Editing an antibody Fv against small, acid-soluble spore protein H

The target was small, acid-soluble spore protein H from Bacillaceae: MRQEVIIIDIQRAQEIMNATNKINVHYRGIPVYLQEVHTNTKTATILPLDELNNEQVVDLDGLFETGP

The starting Fv, numbered sequentially along each chain (H: marks heavy, L: marks light, and target residues have no prefix), was: VH: EVQLVESGGGLVQPGGSLRLSCAASGFTFSSYTMHWVRQAPGKGLEWVASIRLYSGSTSYADSVKGRFTISADTSKNTAYLQMNSLRAEDTAVYYCARSGPIGTGGSPSPYALYYWGQGTLVTVSS VL: DIQMTQSPSSLSASVGDRVTITCRASQSDLSSYAWYQQKPGKAPKLLIYSADKLQSGVPSRFSGSRSGTDFTLTISSLQPEDFATYYCQQTDVKHRIWTFGQGTKVEIK

A model of the two together, with the target as the first chain:
Amino acid sequence: MRQEVIIIDIQRAQEIMNATNKINVHYRGIPVYLQEVHTNTKTATILPLDELNNEQVVDLDGLFETGP
Amino acid sequence: EVQLVESGGGLVQPGGSLRLSCAASGFTFSSYTMHWVRQAPGKGLEWVASIRLYSGSTSYADSVKGRFTISADTSKNTAYLQMNSLRAEDTAVYYCARSGPIGTGGSPSPYALYYWGQGTLVTVSS
Amino acid sequence: DIQMTQSPSSLSASVGDRVTITCRASQSDLSSYAWYQQKPGKAPKLLIYSADKLQSGVPSRFSGSRSGTDFTLTISSLQPEDFATYYCQQTDVKHRIWTFGQGTKVEIK
Repeated sequence: MRQEVIIIDIQRAQEIMNATNKINVHYRGIPVYLQEVHTNTKTATILPLDELNNEQVVDLDGLFETGP
Repeated sequence: EVQLVESGGGLVQPGGSLRLSCAASGFTFSSYTMHWVRQAPGKGLEWVASIRLYSGSTSYADSVKGRFTISADTSKNTAYLQMNSLRAEDTAVYYCARSGPIGTGGSPSPYALYYWGQGTLVTVSS
Repeated sequence: DIQMTQSPSSLSASVGDRVTITCRASQSDLSSYAWYQQKPGKAPKLLIYSADKLQSGVPSRFSGSRSGTDFTLTISSLQPEDFATYYCQQTDVKHRIWTFGQGTKVEIK
């Protein structure tokens, strides 16, 4: 059974950051907190949920939304 | 070696303005977050502002929002704090500080202040 | 809106004593913690980061621990050079807000 993943563009990333409900985001299969979107570079600042001191900047096209 | 040197402190009247500088050396400036932390005479530490140099984003304490602006010039390895509408309660020694870089797995941590300058005194008094 | 309560505000101890300083944060689920030492006329110095990790060059008599929103700095055997004021610090990583406790002044008897 294939798990549904949703590619995150700039507009969706901004919606996720502003959402009042929790939206599950992954980077390379790892659950992350989406902290900030950098629209001019198409990058995002993320924090792996199991490594909250490991702040990283990644390409936005590496981020996926997953359904429950 | 990492060095941070503050300058620009002095005596200023209430309602006045002052700009602090933090000259940095010994590291790749653009990979880090720079901070201002102040300490009123005989009082504790109070965080003021941060700028993340890898993204340009800024954060401010509520006590200074709308009055203070943190900025940086990466070509000069210098961070700045523009202080406007100064009040007596802004009287303090102002330290610049650097946290750990991004992308290290959390050691060093971007959420601890590893290096501090010597501080520069700002006195807001009539 | 994070508040830090650091206790005690001051203490006196003898060389060789075990000293414990405690901070309590209001709740935050995305937070990082640190401890600093400040001697008179000097900038603060990092002792502990990420709640329990010892910074390079800091003597092993210093340690940190965390239980929920309570976190503790311990000096296992106080030395004369440990006369200083100690500050805890929290960073709310979600909102990027930094908060210091009010400080604990440690005086050597």

Every structure and binding outcome here came from prediction, and none was measured.

Variant 1, H:S57R + H:Y111F + L:V93G, was predicted to bind worse than the starting design, which served as the baseline. No reliable pose emerged, so only the old contacts offered clues. H:S57 had hydrogen-bonded to E36, H:Y111 had hydrogen-bonded to E55, and L:V93 had rested against L47. Losing the tyrosine hydroxyl or the valine side chain may have hurt, as may arginine's bulk.

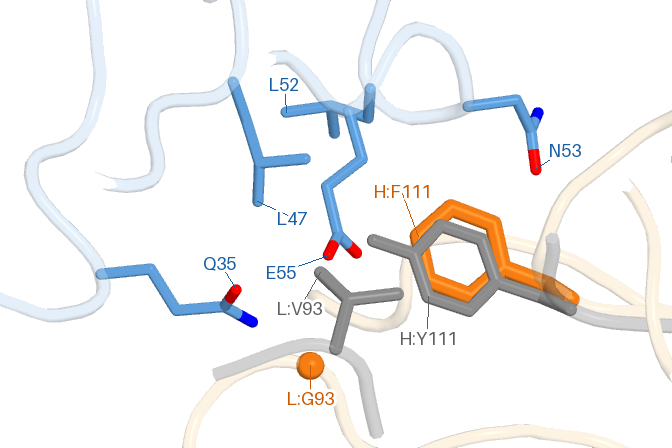
H:Y111F and L:V93G laid onto the earlier pose near Q35, L47 and E55, with old side chains gray, new ones orange and target residues blue. Throughout, dashed lines are the polar contacts of just the one model drawn; the text goes by what most predictions agree on, which may be fewer bonds.

With H:S57H + H:I102H + L:K94W in place, variant 2 appeared to underperform the baseline in the prediction. Aromatic rings replaced the serine bonded to E36, the isoleucine lying on E55 and V57, and the lysine against Y33. They may have fitted poorly, but the modelled complex was too uncertain to show it.

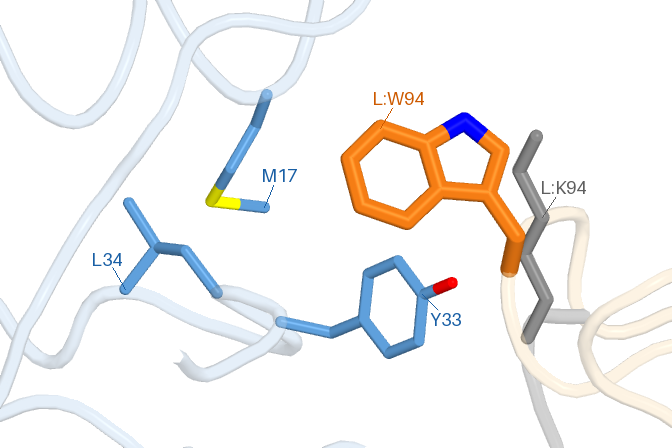
L:K94W beside target residues M17, Y33 and L34.

In variant 3, H:I102G + H:G103Y was computed to be unfavorable for binding. The first edit removed the side chain touching E55 and V57. The second put a large ring on a glycine whose backbone had hydrogen-bonded to the backbone of E55. Either could have unsettled this part of CDR-H3, and there was no trustworthy pose to inspect.

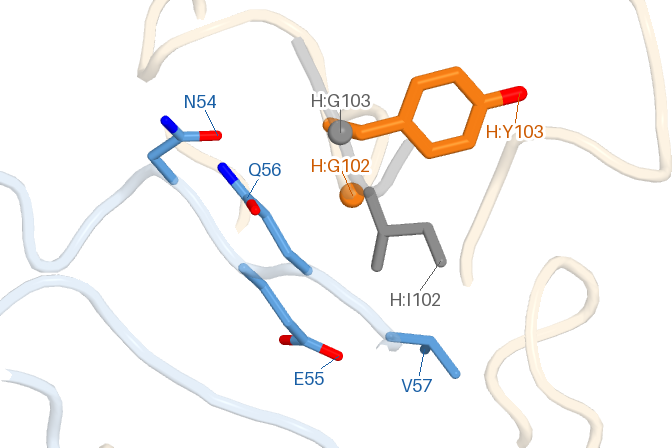
H:I102G and H:G103Y along the target stretch from N54 to V57.

Variant 4 tested H:S55T + H:I102P, and the predicted effect on binding was favorable. H:S55 had only grazed E36 and H38, whereas threonine, with its extra methyl group, settled against H38. H:P102 kept the contacts with E55 and V57 and may have stiffened the loop. Elsewhere, H:R52 gained a hydrogen bond to Q35 and a salt bridge to E55, and H:S109 packed against N53. Neither edit could be credited alone, and both entered the new baseline.

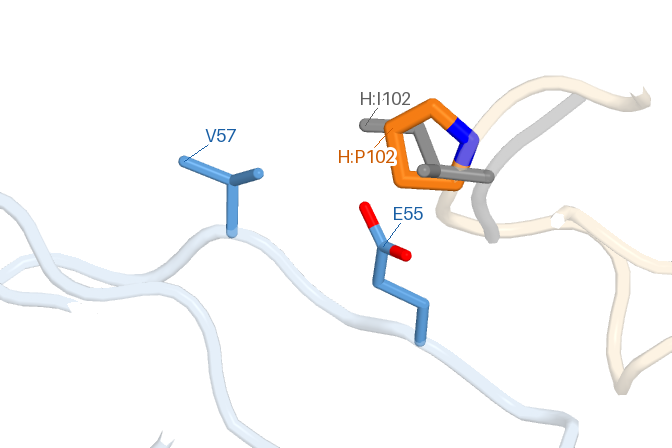
H:I102P next to target residues E55 and V57.

Introducing H:S57T + H:G103I in variant 5 sharply lowered the predicted affinity. The serine had bonded to E36 and the glycine to the E55 backbone, and the edited Fv could not be placed with confidence. Glycine to a branched isoleucine was the more drastic change, making backbone strain a plausible cause.

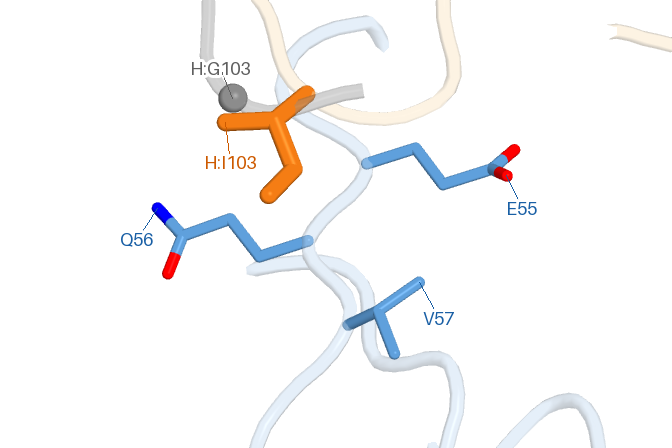
H:G103I with target residues E55, Q56 and V57.

Variant 6, L:L30V + L:S32D, was predicted to bind far worse than the baseline and gave no dependable pose. L:L30 had reached Y33 and L52, and L:S32 had hydrogen-bonded to N53. The shorter valine may have fallen short of that hydrophobic patch, while aspartate would have brought a charge close to it.

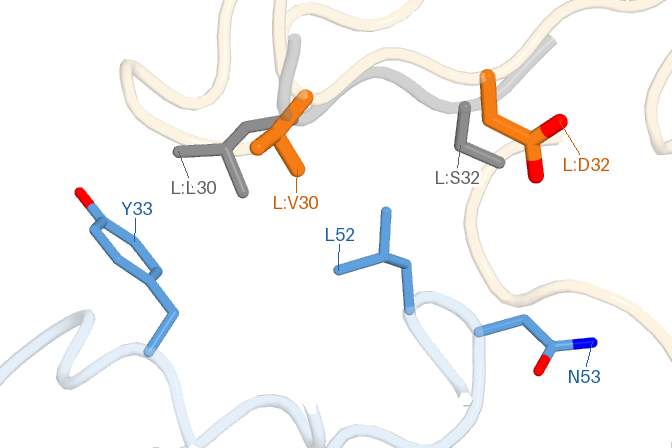
L:L30V and L:S32D near target residues Y33, L52 and N53.

With H:S57T + H:P108G + H:P110N, variant 7 fell below the baseline in modelled binding. H:T57 kept the hydrogen bond to E36 and added packing there, while H:108 had no steady contact before or after. H:N110 traded proline's packing on N53 and E55 for a hydrogen bond to E55. The H:G105 bond to N54 and the H:Y111 contact with N53 also went. Removing both prolines may have left the loop too loose.

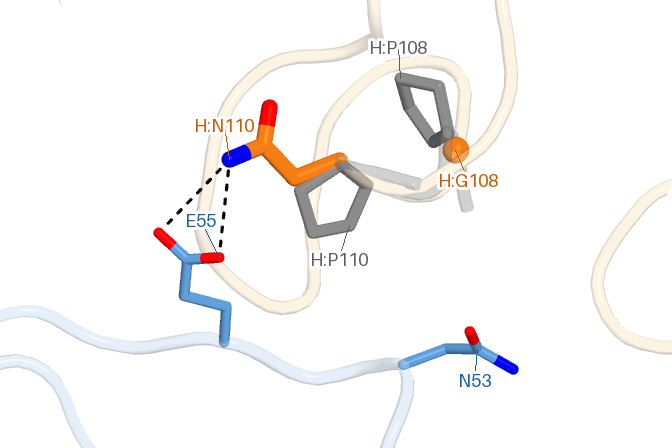
H:P110N and H:P108G with target residues N53 and E55.

In variant 8, H:S57T + H:G103I + H:P108G was unfavorable for predicted binding. H:T57 again engaged E36, and H:G108 brushed N53. H:I103 lay against E55, Q56 and V57 but gave up the backbone pairing with E55. The H:G105 bond to N54 vanished, as did packing by H:S109 on N53 and H:P110 on E55. Only H:P108G separated this from variant 5, and the drop was smaller, perhaps because a more flexible loop accommodated the isoleucine better.

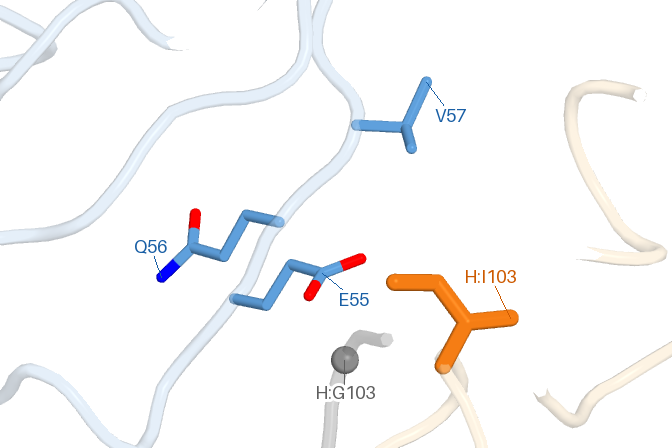
H:G103I alongside target residues E55, Q56 and V57.

Variant 9 tested H:T104V + H:Y111R + L:R96Y, and the computed call was strongly unfavorable. H:T104 had hardly met N54, but H:Y111 had hydrogen-bonded to Q35 and E55 while touching L47 and N53, and L:R96 had lain against Q35 and formed a salt bridge with E36. No credible pose remained, plausibly because these last two well-connected residues changed together.

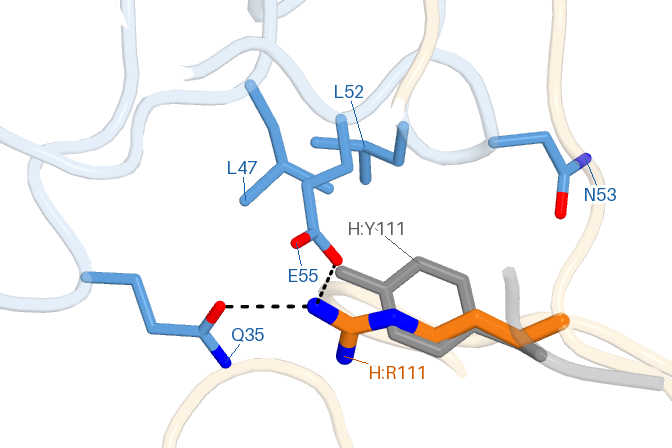
H:Y111R among target residues Q35, L47, N53 and E55.

Introducing H:G103L + H:T104G + L:L30K in variant 10 greatly reduced the expected affinity and left the docking uncertain. The heavy-chain edits altered the segment running beside N54 and E55. Lysine put a charge where leucine had covered Y33 and L52, probably a poor match for that surface.

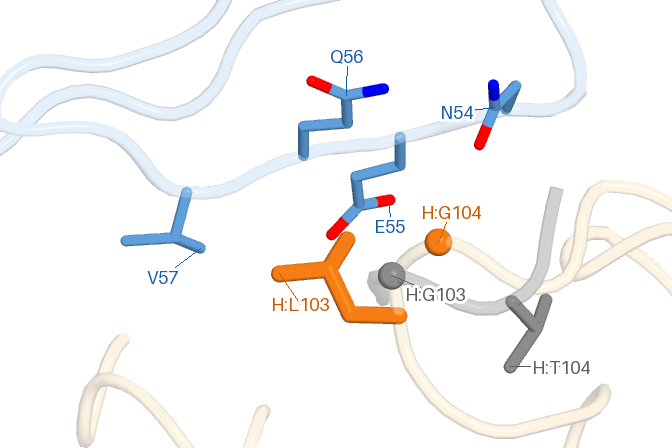
H:G103L and H:T104G beside target residues N54 to V57.

Variant 11, H:Y111M + L:K94V + L:R96T, was predicted to bind much worse. Its contacts could not be read reliably. Still, methionine lacked the hydroxyl for bonding to Q35 and E55, valine had less reach toward Y33 than lysine, and threonine had no charge to offer E36.

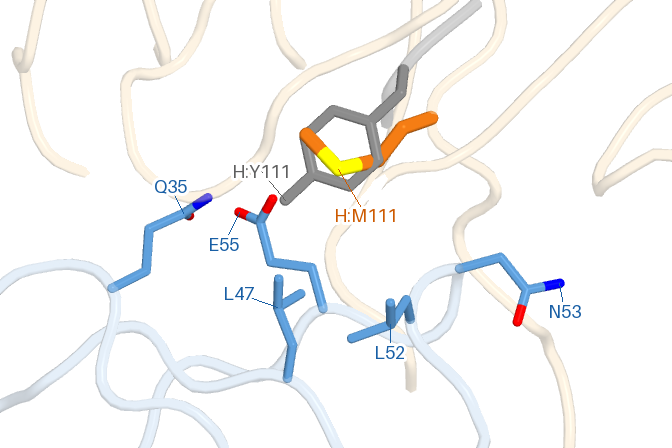
H:Y111M with target residues Q35, L47, N53 and E55.

With H:R52T + H:Y111Q + L:V93S in place, variant 12 trailed far behind the baseline in predicted binding and found no convincing pose. H:R52 had formed salt bridges with E36 and E55, bonded to Q35 and touched T45. Its charge was removed along with the tyrosine and valine surfaces facing L47, so both polar and hydrophobic contacts probably suffered.

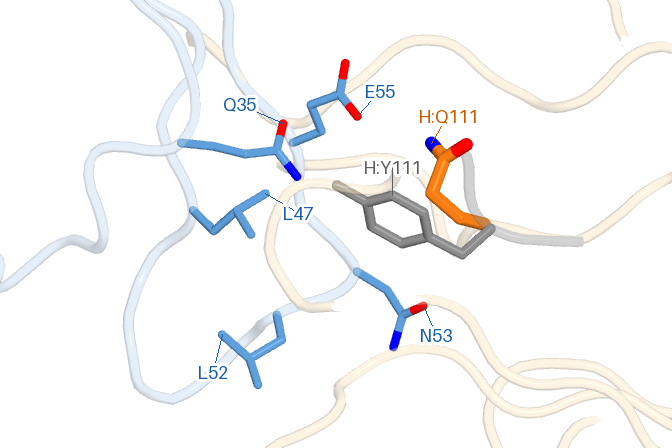
H:Y111Q laid onto the earlier pose near target residues Q35, L47, N53 and E55.

In variant 13, H:G103N + H:P110H + L:S50Y was modelled as unfavorable for binding, although each new residue found a partner. H:N103 bonded to the backbone of E55 and Q56, replacing glycine's backbone pairing. H:H110 exchanged packing for hydrogen bonds to N53 and E55, L:Y50 kept the bond to N53 and added packing, and the H:P108 backbone also bonded to N53. However, H:R52 lost its links to Q35 and E36, and H:G105 lost its bond to N54. The new contacts apparently did not repay those displaced.

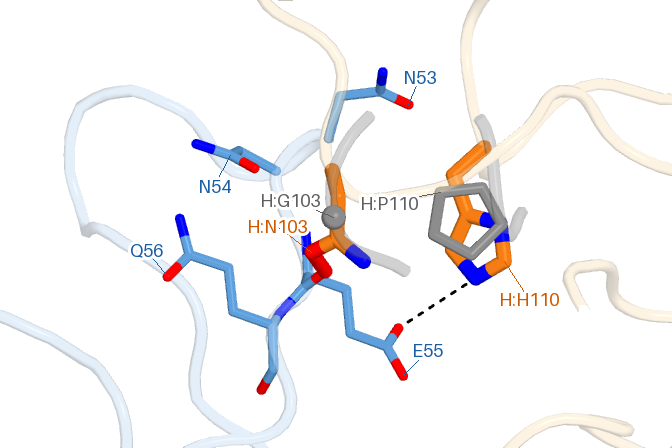
H:G103N and H:P110H along target residues N53 to Q56.

Variant 14 tested H:P110F + L:R96A, and the prediction was heavily unfavorable. Phenylalanine may have been too large for proline's place against N53 and E55, and alanine could not reproduce arginine's contacts with Q35 and E36. No well-defined complex was available to check either idea.

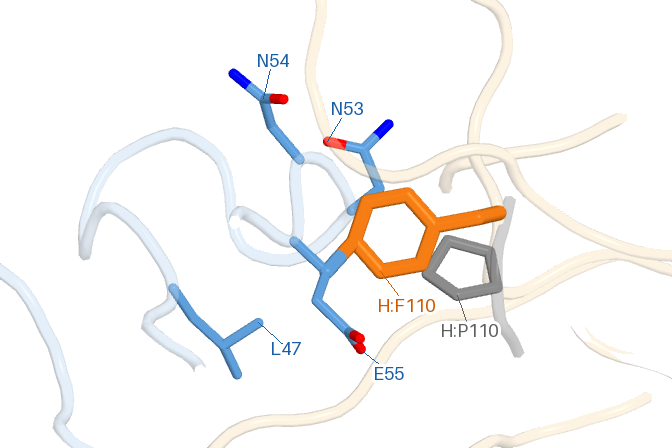
H:P110F near target residues L47, N53, N54 and E55.

Introducing H:G103E + H:P110A + L:R96F in variant 15 cut the computed affinity steeply, leaving the pose unresolved. Alanine trimmed the residue touching N53 and E55. The other edits added a negative charge beside E55 and removed a positive one from beside E36, both likely liabilities on this acidic surface.

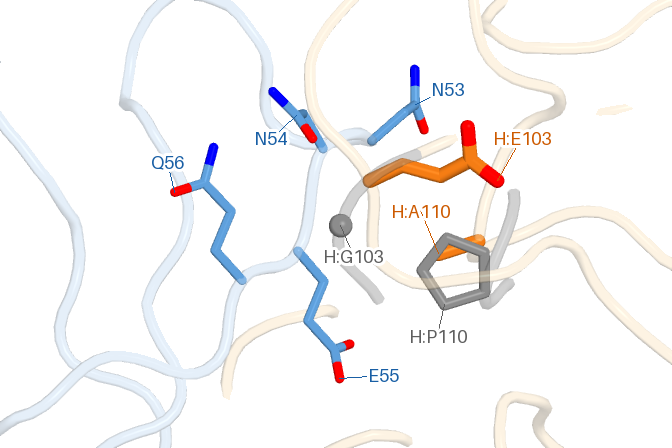
H:G103E and H:P110A with target residues N53 to Q56.

Variant 16, H:Y111F + L:R96D, was predicted to bind far worse, with no reliable placement. Phenylalanine kept the ring but lacked the hydroxyl for Q35 and E55, while aspartate probably turned the attraction to E36 into repulsion.

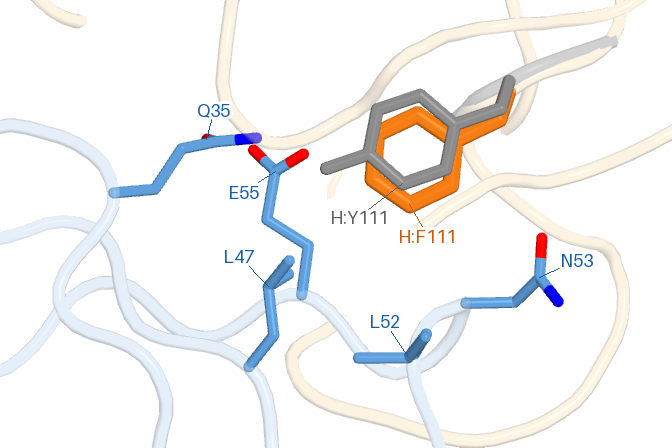
H:Y111F laid onto the earlier pose among target residues Q35, L47, N53 and E55.

With H:S57T + H:P108G + L:V93L in place, variant 17 was predicted to outbind the baseline. H:T57 added packing to its E36 hydrogen bond, and H:G108 just reached N53. L:L93 kept the backbone bond to Q35 and the contact with L47, and extended to L52. H:R52 gained a bond to T45 and H:Y54 packed against E55, while the H:G105 bond to N54, the H:P110 contact with E55 and the H:Y111 bond to Q35 were lost.

Variants 7 and 8 had shared the first two edits, so the difference lay in adding the leucine, sparing H:P110 and H:G103, or both. Losing the N54 bond was evidently tolerable here. All three edits were carried into the baseline.

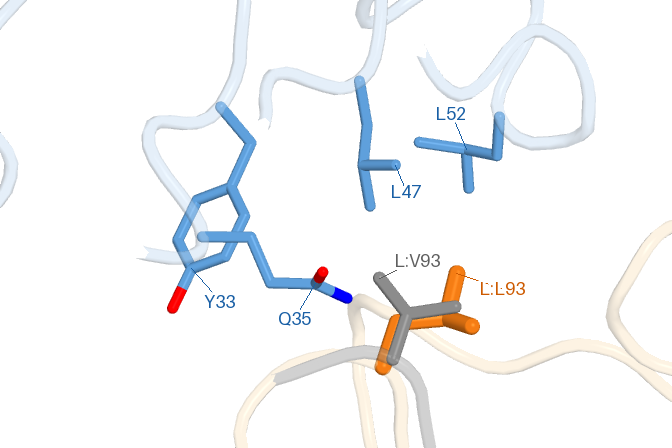
L:V93L with target residues Y33, Q35, L47 and L52.

In variant 18, H:G108S + L:L30M + L:S32L was favorable for predicted binding. H:S108 still only skimmed N53, and L:M30 preserved the contacts with Y33 and L52. L:S32 had by then been making only a faint contact with N53, whereas leucine pressed against both L52 and N53. The H:G105 bond to N54 and the H:Y111 bond to Q35 returned, though H:P110 no longer packed against N53. Fuller coverage of L52 was a plausible explanation, but no edit was isolated. All three were kept.

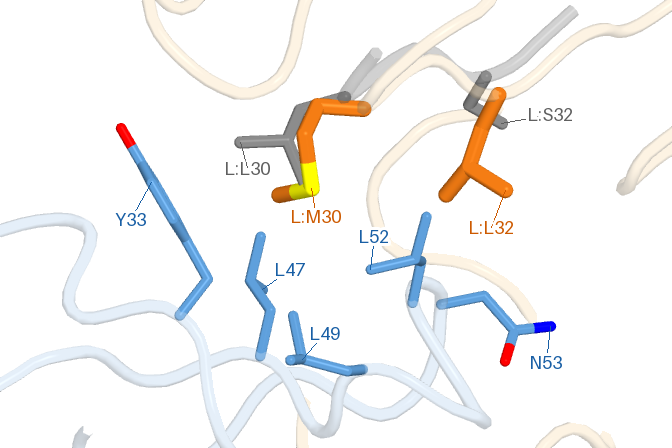
L:L30M and L:S32L near target residues Y33, L47, L49, L52 and N53.

Variant 18 was the best design overall, differing from the start by H:S55T + H:S57T + H:I102P + H:P108S + L:L30M + L:S32L + L:V93L. It was predicted to bind far better than the starting Fv, although its modelled interface was only moderately confident.

Its sequence was: VH: EVQLVESGGGLVQPGGSLRLSCAASGFTFSSYTMHWVRQAPGKGLEWVASIRLYTGTTSYADSVKGRFTISADTSKNTAYLQMNSLRAEDTAVYYCARSGPPGTGGSSSPYALYYWGQGTLVTVSS VL: DIQMTQSPSSLSASVGDRVTITCRASQSDMSLYAWYQQKPGKAPKLLIYSADKLQSGVPSRFSGSRSGTDFTLTISSLQPEDFATYYCQQTDLKHRIWTFGQGTKVEIK

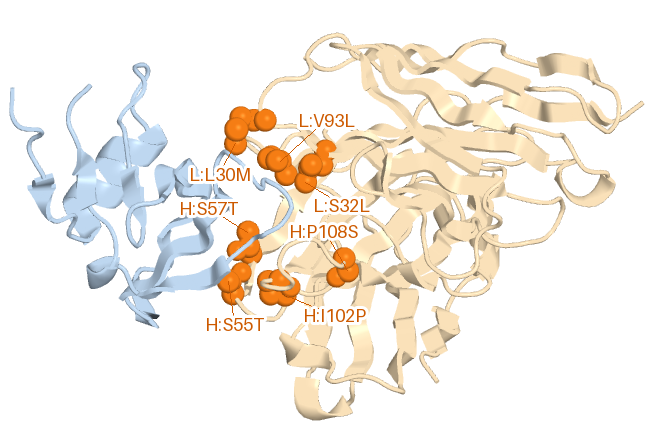
The whole final complex, with the target pale blue, the binder pale orange and side chains that differ from the start as orange spheres.

Taken together, the predictions favored hydrophobic side chains with some reach over Y33, L47 and L52: methionine or leucine at L:30, and leucine at L:32 and L:93. Nearby, L:K94 lay against Y33 and L:S50 hydrogen-bonded to N53. Around Q35, E36 and E55 they favored positive charge and hydrogen-bond donors, with H:R52 bridging the glutamates, H:Y111 bonding to Q35 and E55, and H:Y54 bonding to E55 while covering V57. Arginine was also preferred at L:96, although in the final model it packed against Q35 without its earlier salt bridges. Threonines at H:55 and H:57 suited H38 and E36, respectively.

In CDR-H3, the predictions favored prolines at H:102 and H:110 against E55, and glycines at H:103 and H:105 for backbone bonds to E55 and N54. H:108 made little contact and tolerated change.

Every variant that replaced H:G103, H:P110, H:Y111 or L:R96 was predicted to bind worse, though always in company with other edits. The predictions also argued against charged or shorter residues over the hydrophobic patch, acidic residues facing E36 or E55, and new contacts bought at the expense of the backbone pairing with E55.